# A minibinder against a DksA/TraR zinc finger protein

The starting design was a 65-residue minibinder with three helices, and it had no reliably predicted position on its target, a zinc finger DksA/TraR C4-type domain-containing protein from Actinomycetota.

Target sequence: MLDEATLSRLRSALEEQRENLRKEISEHGADPDSDEVQLDIERGFSDSAHSTAERSRLLSVVRALRSNLRDVERALAKIQLGTYGTCESCGRPISVERLEAIPWALLCIDCKRKGMAR

Starting design: SRLVEEFKELARRIMAAARDEEVRESAQIILSILEDEPELLSEAKLEELFRKYQAMYREVRRRRQ

This is the structural model for those sequences.
């Protein structure tokens, strides 16, 4: 169970990560507030002189950043709801060690490994 | 990276030496992250955690003395 000091520190880390991700998305020319990742990326990159391979790499980077941002936002919402630290797949607690390493983790290690093995 | 591999070895040593189940579980959890998802840890976070677990290992060694 997370104590209040640990939860406060993790919330601060999540808020910092959110701001860093928003800045990084913007630096790549994408809109951090957009939910339509593919369409925004295509508009932002289609007006440039990028090669097909370079455009594909840029799209992959922005897609990864947005995925991370989405997880961070979800984790912050769960703090407000009182469900932060509960695995979204199995409902068991996510270890404090995992949350301290990866504050935006939404799955416990067991469920994460099952998804990776698929 | 070399630090990731050193950290994995440290975690394995803690698991082998620690008598406290909580300490062993903590080391097992960090080892799993290092094995499966090392790319999610920034260099700064990796160094911070490595120092934490080095201190943990020194304490584990001291208690066995």
């Amino acid at each position: 169970m997370l104590d209040e000091a640990t939860l406060s520190r993790l919330r601060s880390a999540l808020e910092e990560q959110r701001e860093n991700l928003r800045k990084e998305i913007s630096e790549h020319g994408a809109d951090p507030d957009s939910d339509e990742v593919q369409l925004d990326i295509e508009r932002g990159f289609s007006d440039s002189a990028h090669s097909t391979a370079e455009r594909s790499r840029l799209l992959s980077v922005v897609r990864a950043l947005r995925s991370n941002l989405r997880d961070v936002e979800r984790a912050l919402a769960k703090i407000q709801l009182g469900t932060y630290g509960t695995c979204e797949s199995c409902g068991r607690p996510i270890s404090v060690e995992r949350l301290e390493a990866i504050p935006w983790a939404l799955l416990c290690i067991d469920c994460k490994r099952k998804g990776m093995a698929r | 990276s070399r630090l990731v591999e050193e950290f994995k070895e440290l975690a394995r040593r803690i698991m082998a030496a620690a008598r406290d189940e909580e300490v062993r579980e903590s080391a097992q959890i960090i080892l799993s992250i290092l094995e499966d998802e090392p790319e999610l840890l920034s260099e700064a976070k990796l160094e911070e955690l490595f120092r934490k677990y080095q201190a943990m290992y020194r304490e584990v060694r001291r208690r066995r003395q």

Nothing was measured in a lab: every structure was computed, and each effect was judged from the predicted interface. Each candidate was made from the current lead, the best design up to that point, and compared with it.

## The first two helices and the following loop

The first candidate changed two binder loop residues, glutamate 37 to aspartate and leucine 40 to tyrosine, and was expected to reduce affinity. It shortened an acidic side chain and added an aromatic ring nearby. Neither design had a dependable placement, so contacts could not explain the result.

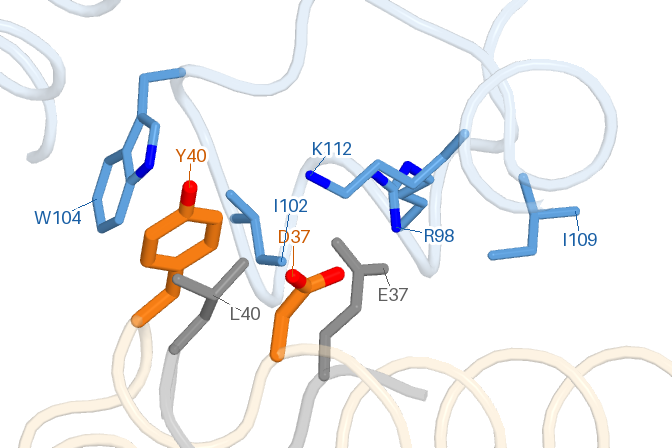
Glutamate 37 to aspartate and leucine 40 to tyrosine, with old side chains gray, new ones orange, and target Arg98, Ile102, Trp104 and Lys112 blue. The close-ups each come from a single predicted structure, whose polar contacts are dashed; the discussion ignores those that don't recur across predictions.

Changing isoleucine 33 to leucine in helix 2 and leucine 41 to glutamine in the loop gave a predicted loss. One change reshaped a hydrophobic side chain and the other introduced an amide, but their effects could not be separated, and the binder's position stayed uncertain.

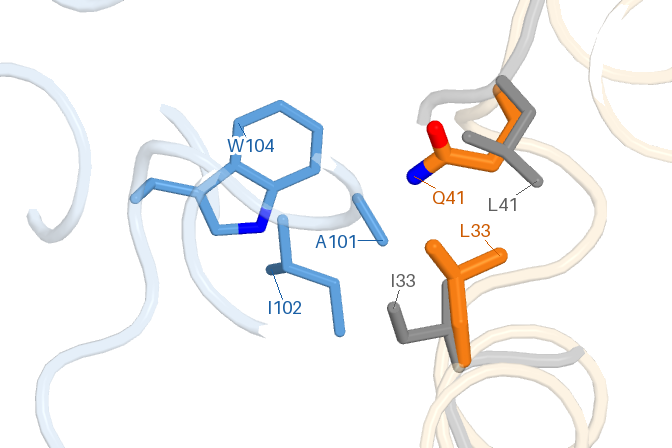
Isoleucine 33 to leucine and leucine 41 to glutamine near target Ala101, Ile102 and Trp104, with the old binder overlaid on the new pose.

Isoleucine 33 to tyrosine, alone, was expected to reduce affinity. The bulkier ring on helix 2 brought no trustworthy interface, leaving the cause open.

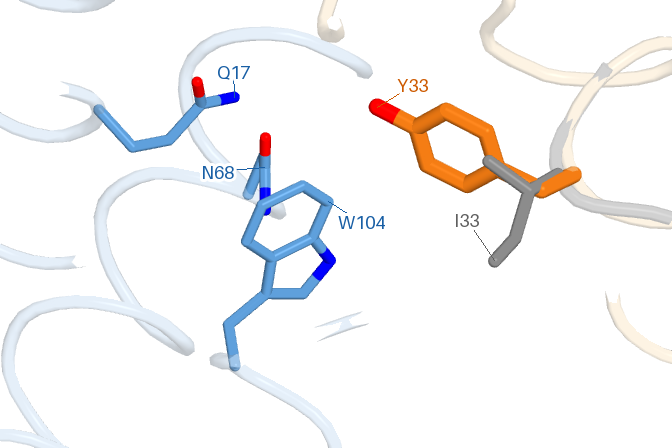
Isoleucine 33 to tyrosine near target Gln17, Asn68 and Trp104, with the old binder overlaid.

Pairing isoleucine 33 to glutamine with aspartate 36 to tyrosine produced a predicted loss. Helix 2 gave up a branched hydrocarbon and a negative charge, and the binder still found no definite site.

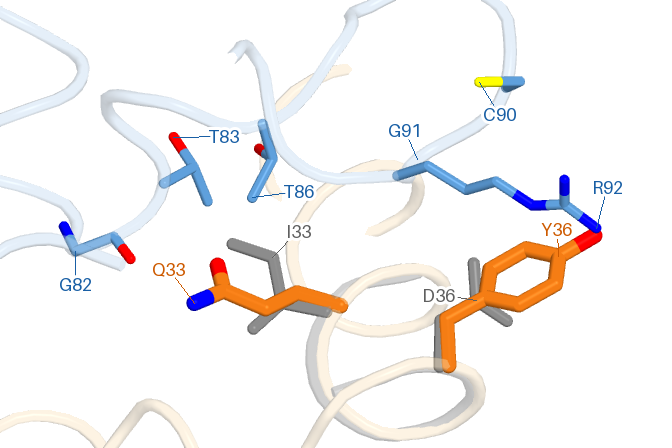
Isoleucine 33 to glutamine and aspartate 36 to tyrosine near target Thr83, Thr86, Cys90 and Arg92, with the old binder overlaid.

In helix 1, alanine 16 to glutamate left predicted affinity about the same. The added charge did not settle the binder on the target and was not kept.

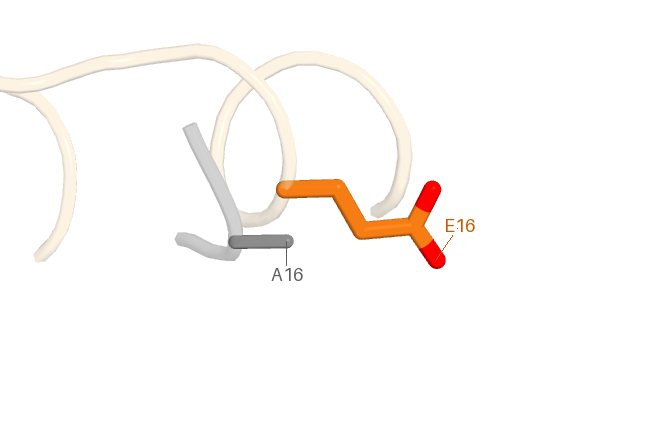
Alanine 16 to glutamate, with no target residue close enough to draw.

Isoleucine 29 to valine in helix 2, together with glutamate 37 to isoleucine in the loop, was expected to reduce affinity. The pair trimmed one side chain and removed the charge from another, with no reliable contacts to interpret.

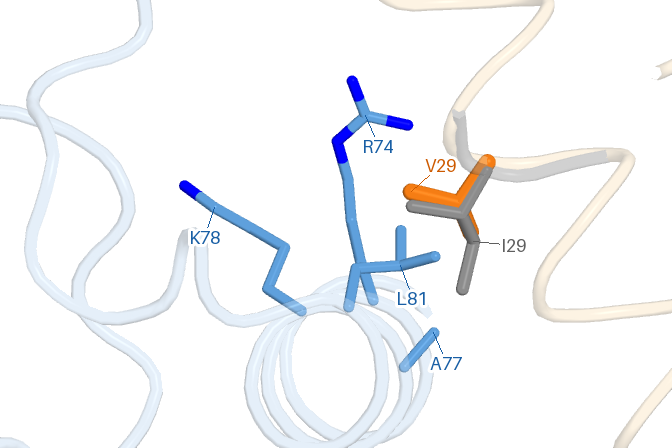
Isoleucine 29 to valine near target Arg74, Ala77, Lys78 and Leu81, with the old binder overlaid.

By itself, glutamate 37 to isoleucine was also a predicted loss. Replacing this acid with a hydrocarbon was therefore unfavorable even with binder Ile29 intact, although the placement remained unresolved.

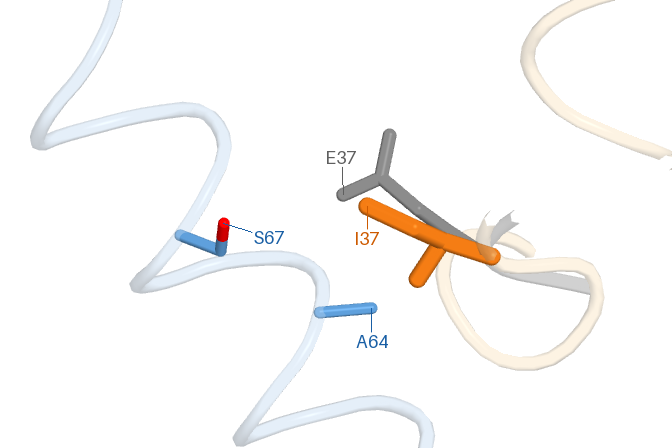
Glutamate 37 to isoleucine near target Ala64 and Ser67, with the old binder overlaid.

Glutamate 37 to valine was likewise expected to reduce affinity. A smaller branched side chain could not stand in for the acid either, and there was no firm interface to show why. The starting design remained the current lead.

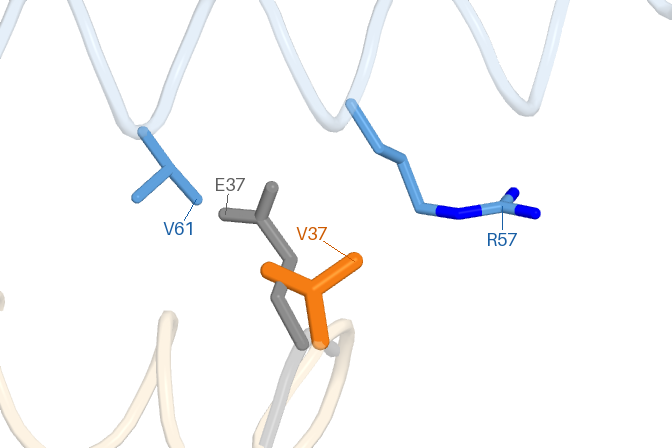
Glutamate 37 to valine near target Arg57 and Val61, with the old binder overlaid.

## Along helices 2 and 3

Two changes in helix 2, isoleucine 30 to methionine and serine 32 to aspartate, brought a large predicted gain. The binder now took a well-defined position, in which its Asp32 lay against target Ile109 and Arg113 and formed a salt bridge with the arginine. Binder Met30 made no consistent contact.

Serine could not have supplied that negative charge, so the aspartate was the more obvious explanation, but neither change was tried alone. Both were carried forward in the current lead.

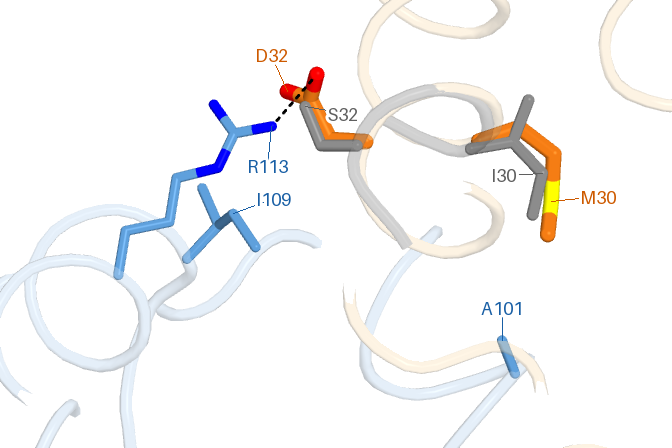
Isoleucine 30 to methionine and serine 32 to aspartate, with target Ala101, Ile109 and Arg113.

Serine 26 to phenylalanine, earlier in helix 2, was expected to reduce affinity sharply. The serine had rested against target Glu97 and hydrogen-bonded to it, whereas the candidate had no dependable placement. The phenyl ring could not donate that bond and may have been too large for the space.

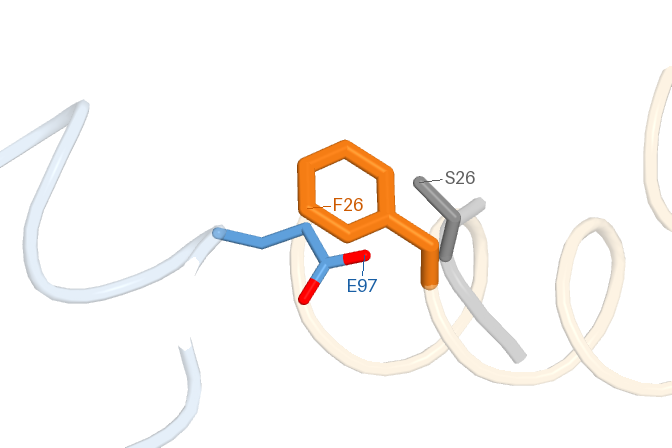
Serine 26 to phenylalanine beside target Glu97, with the candidate overlaid on the earlier pose.

Methionine 56 to glutamine in helix 3 made no appreciable difference to predicted affinity. Neither side chain engaged the target steadily, which probably explained the tolerance. Elsewhere, binder Asp36 lost its contact with target Arg113. The current lead kept its methionine.

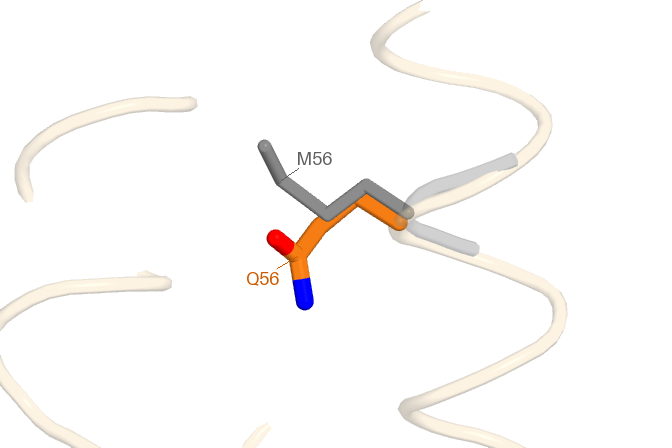
Methionine 56 to glutamine, with no target residue within drawing range.

## The loop between helices 2 and 3

Leucine 40 to glutamine was expected to enhance affinity. The leucine had leaned on target Ile102, and the glutamine preserved that contact while adding a hydrogen bond to target Trp104. Binder Leu41 also came into contact with target Ile102.

Glutamine plausibly suited this spot because its methylene groups can cover a hydrophobic neighbor while its amide reaches a polar partner, such as the NH of a tryptophan ring. This candidate became the current lead.

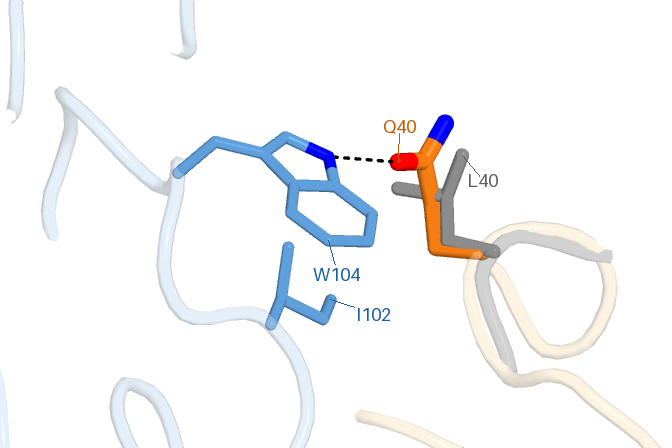
Leucine 40 to glutamine, with target Ile102 and Trp104.

Changing glutamate 37 to glutamine caused a large predicted loss. Both side chains lay against target Ile102 and Lys112, but the salt bridge to target Arg98 gave way to a hydrogen bond. Binder Gln40 gained packing against target Trp104, while binder Ile29 lost touch with target Ser95. Because glutamine has nearly the shape of glutamate, the missing charge was the likeliest cause.

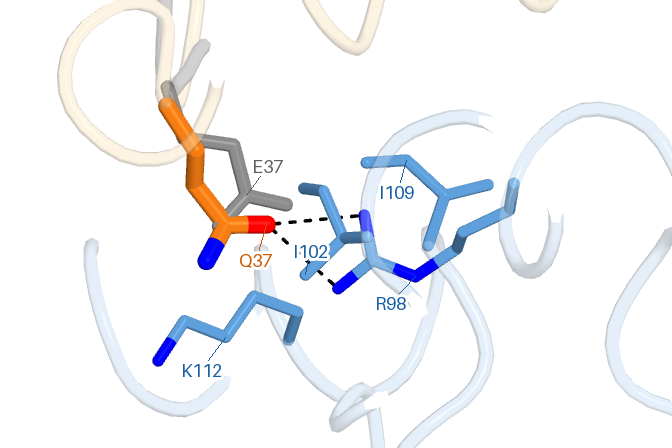
Glutamate 37 to glutamine, with target Arg98, Ile102, Ile109 and Lys112.

Leucine 41 to glutamate was expected to reduce affinity greatly. The leucine had covered target Ala101 and Ile102, and with the acid in its place the binder's position became uncertain. Putting a carboxylate on this nonpolar patch would probably strip away its water without offering a compensating partner.

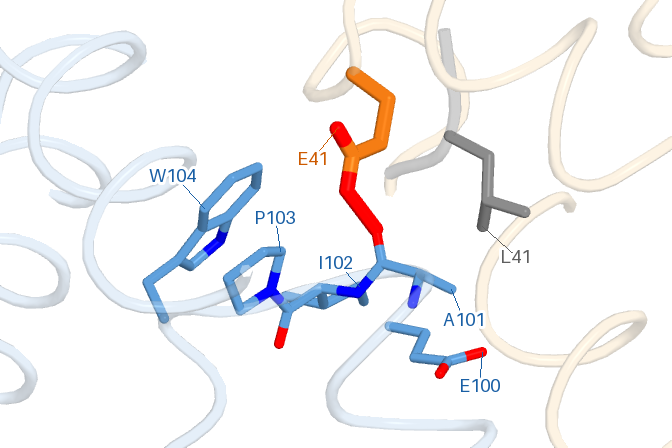
Leucine 41 to glutamate, with target Glu100, Ala101, Ile102, Pro103 and Trp104.

With glutamate 37 to tyrosine, the predicted loss was again large. The glutamate had paired with target Arg98 and touched target Ile102 and Lys112, but the tyrosine candidate could not be placed reliably. This fitted a need for negative charge, perhaps compounded by the ring's bulk. The current lead retained Glu37 and Leu41.

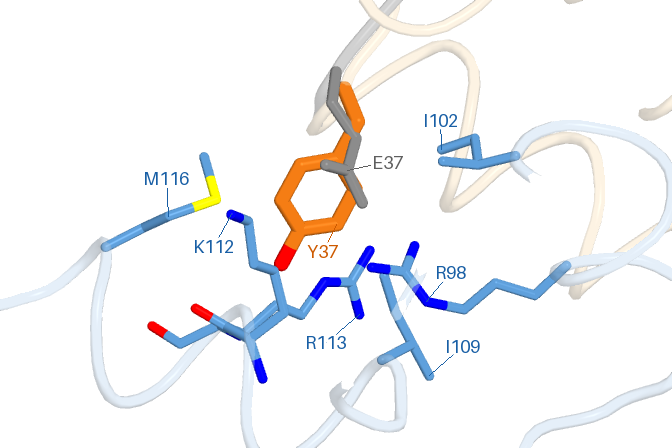
Glutamate 37 to tyrosine near target Arg98, Ile102 and Lys112, with the candidate overlaid on the earlier pose.

## The middle of helix 2 and the adjoining helix 3

Isoleucine 33 to valine in helix 2, combined with lysine 52 to tyrosine in helix 3, left expected affinity essentially unchanged. The isoleucine had touched target Arg98 and Ala101, while the valine touched target Arg98 and Ile102. The lysine's salt bridge to target Glu100 disappeared, and the tyrosine made no lasting contact. The changes could have been individually neutral or could have cancelled, and the pair was not adopted.

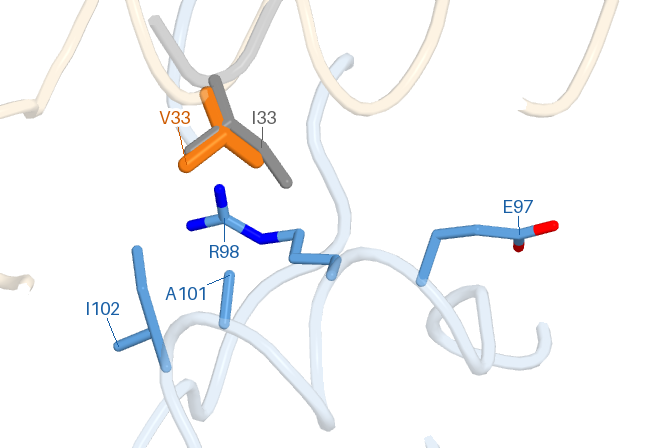
Isoleucine 33 to valine in the paired candidate, with target Glu97, Arg98, Ala101 and Ile102.

On its own, isoleucine 33 to valine gave a predicted gain and entered the current lead. The side chain again kept its contact with target Arg98 and exchanged target Ala101 for Ile102, although binder Leu41 no longer reached that isoleucine. Being one carbon smaller may have let valine fit the surface more comfortably.

This candidate differed from the previous one only in retaining binder Lys52. The tyrosine there had therefore apparently offset the valine's benefit, most likely by removing the salt bridge.

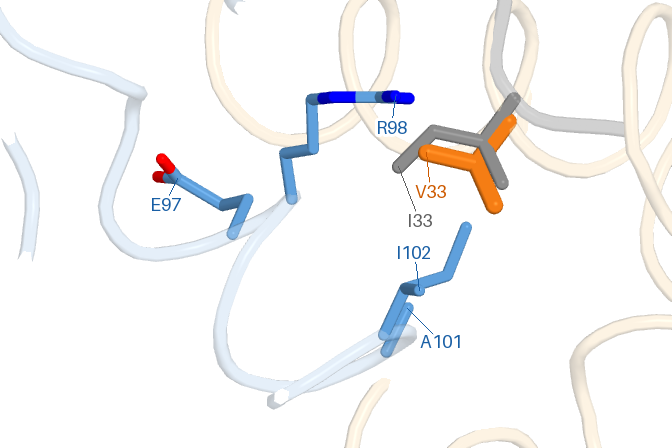
Isoleucine 33 to valine alone, with target Glu97, Arg98, Ala101 and Ile102.

Isoleucine 29 to histidine in helix 2 and lysine 45 to histidine in helix 3 were together expected to reduce affinity substantially. Binder Ile29 had spanned target Ser95, Glu97 and Arg98. Its replacement kept the first two and hydrogen-bonded to the glutamate, but lost the arginine. Binder Lys45 had only grazed target Glu100 and Ala101, whereas histidine there bonded to the backbone of the former and rested on the latter.

The new hydrogen bonds were evidently not enough. Lost packing against target Arg98 may have mattered, but neither change was isolated, and neither was kept.

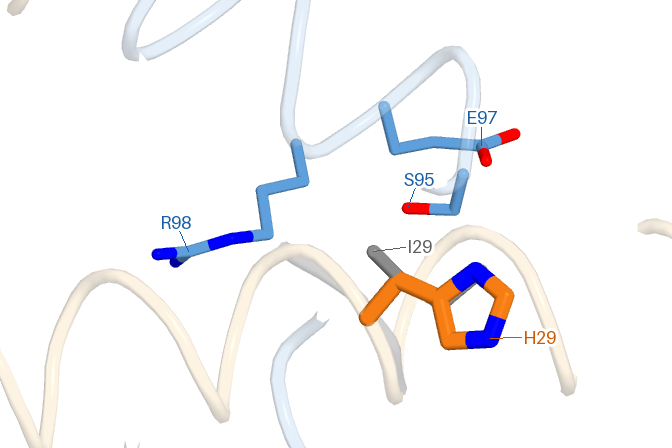
Isoleucine 29 to histidine, with target Ser95, Glu97 and Arg98.

## The whole interface

The best design overall carried isoleucine 30 to methionine, serine 32 to aspartate, isoleucine 33 to valine and leucine 40 to glutamine. It had a confidently modelled interface and a large predicted gain in affinity over the start.

Final design: SRLVEEFKELARRIMAAARDEEVRESAQIMLDVLEDEPEQLSEAKLEELFRKYQAMYREVRRRRQ

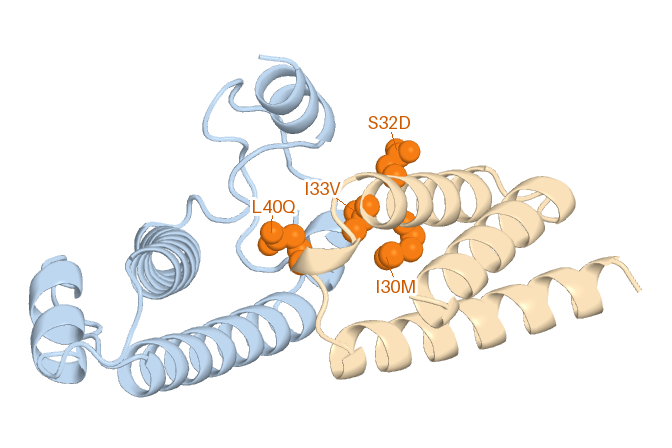
The final complex, with the target pale blue, the binder pale orange and the side chains that differ from the start as orange spheres.

The predictions favored a binder that used helix 2, the following loop and part of helix 3 to cover a small hydrophobic patch and pair with the charges around it. Nonpolar side chains suited the center, where binder Met30, Leu41 and Leu49 met target Ala101, and binder Val33 met target Arg98 and Ile102. Valine was preferred to isoleucine at that position. Alongside, binder Ile29 lay across target Ser95, Glu97 and Arg98.

Around the patch, the predictions favored complementary charges and hydrogen bonds. In the final design, binder Glu37 formed salt bridges with target Arg98 and Lys112, binder Asp32 and Asp36 with target Arg113, and binder Lys52 with target Glu100. The small hydroxyl side chain of binder Ser26 bonded to target Glu97, and the amide of binder Gln40 to target Trp104.

The predictions argued most clearly against removing the charge at binder position 37, placing a bulky ring at 26 or putting an acid at 41. They also disfavored paired histidines at 29 and 45 and giving up the lysine at 52, while the changes tried at 16 and 56, outside the interface, made little difference.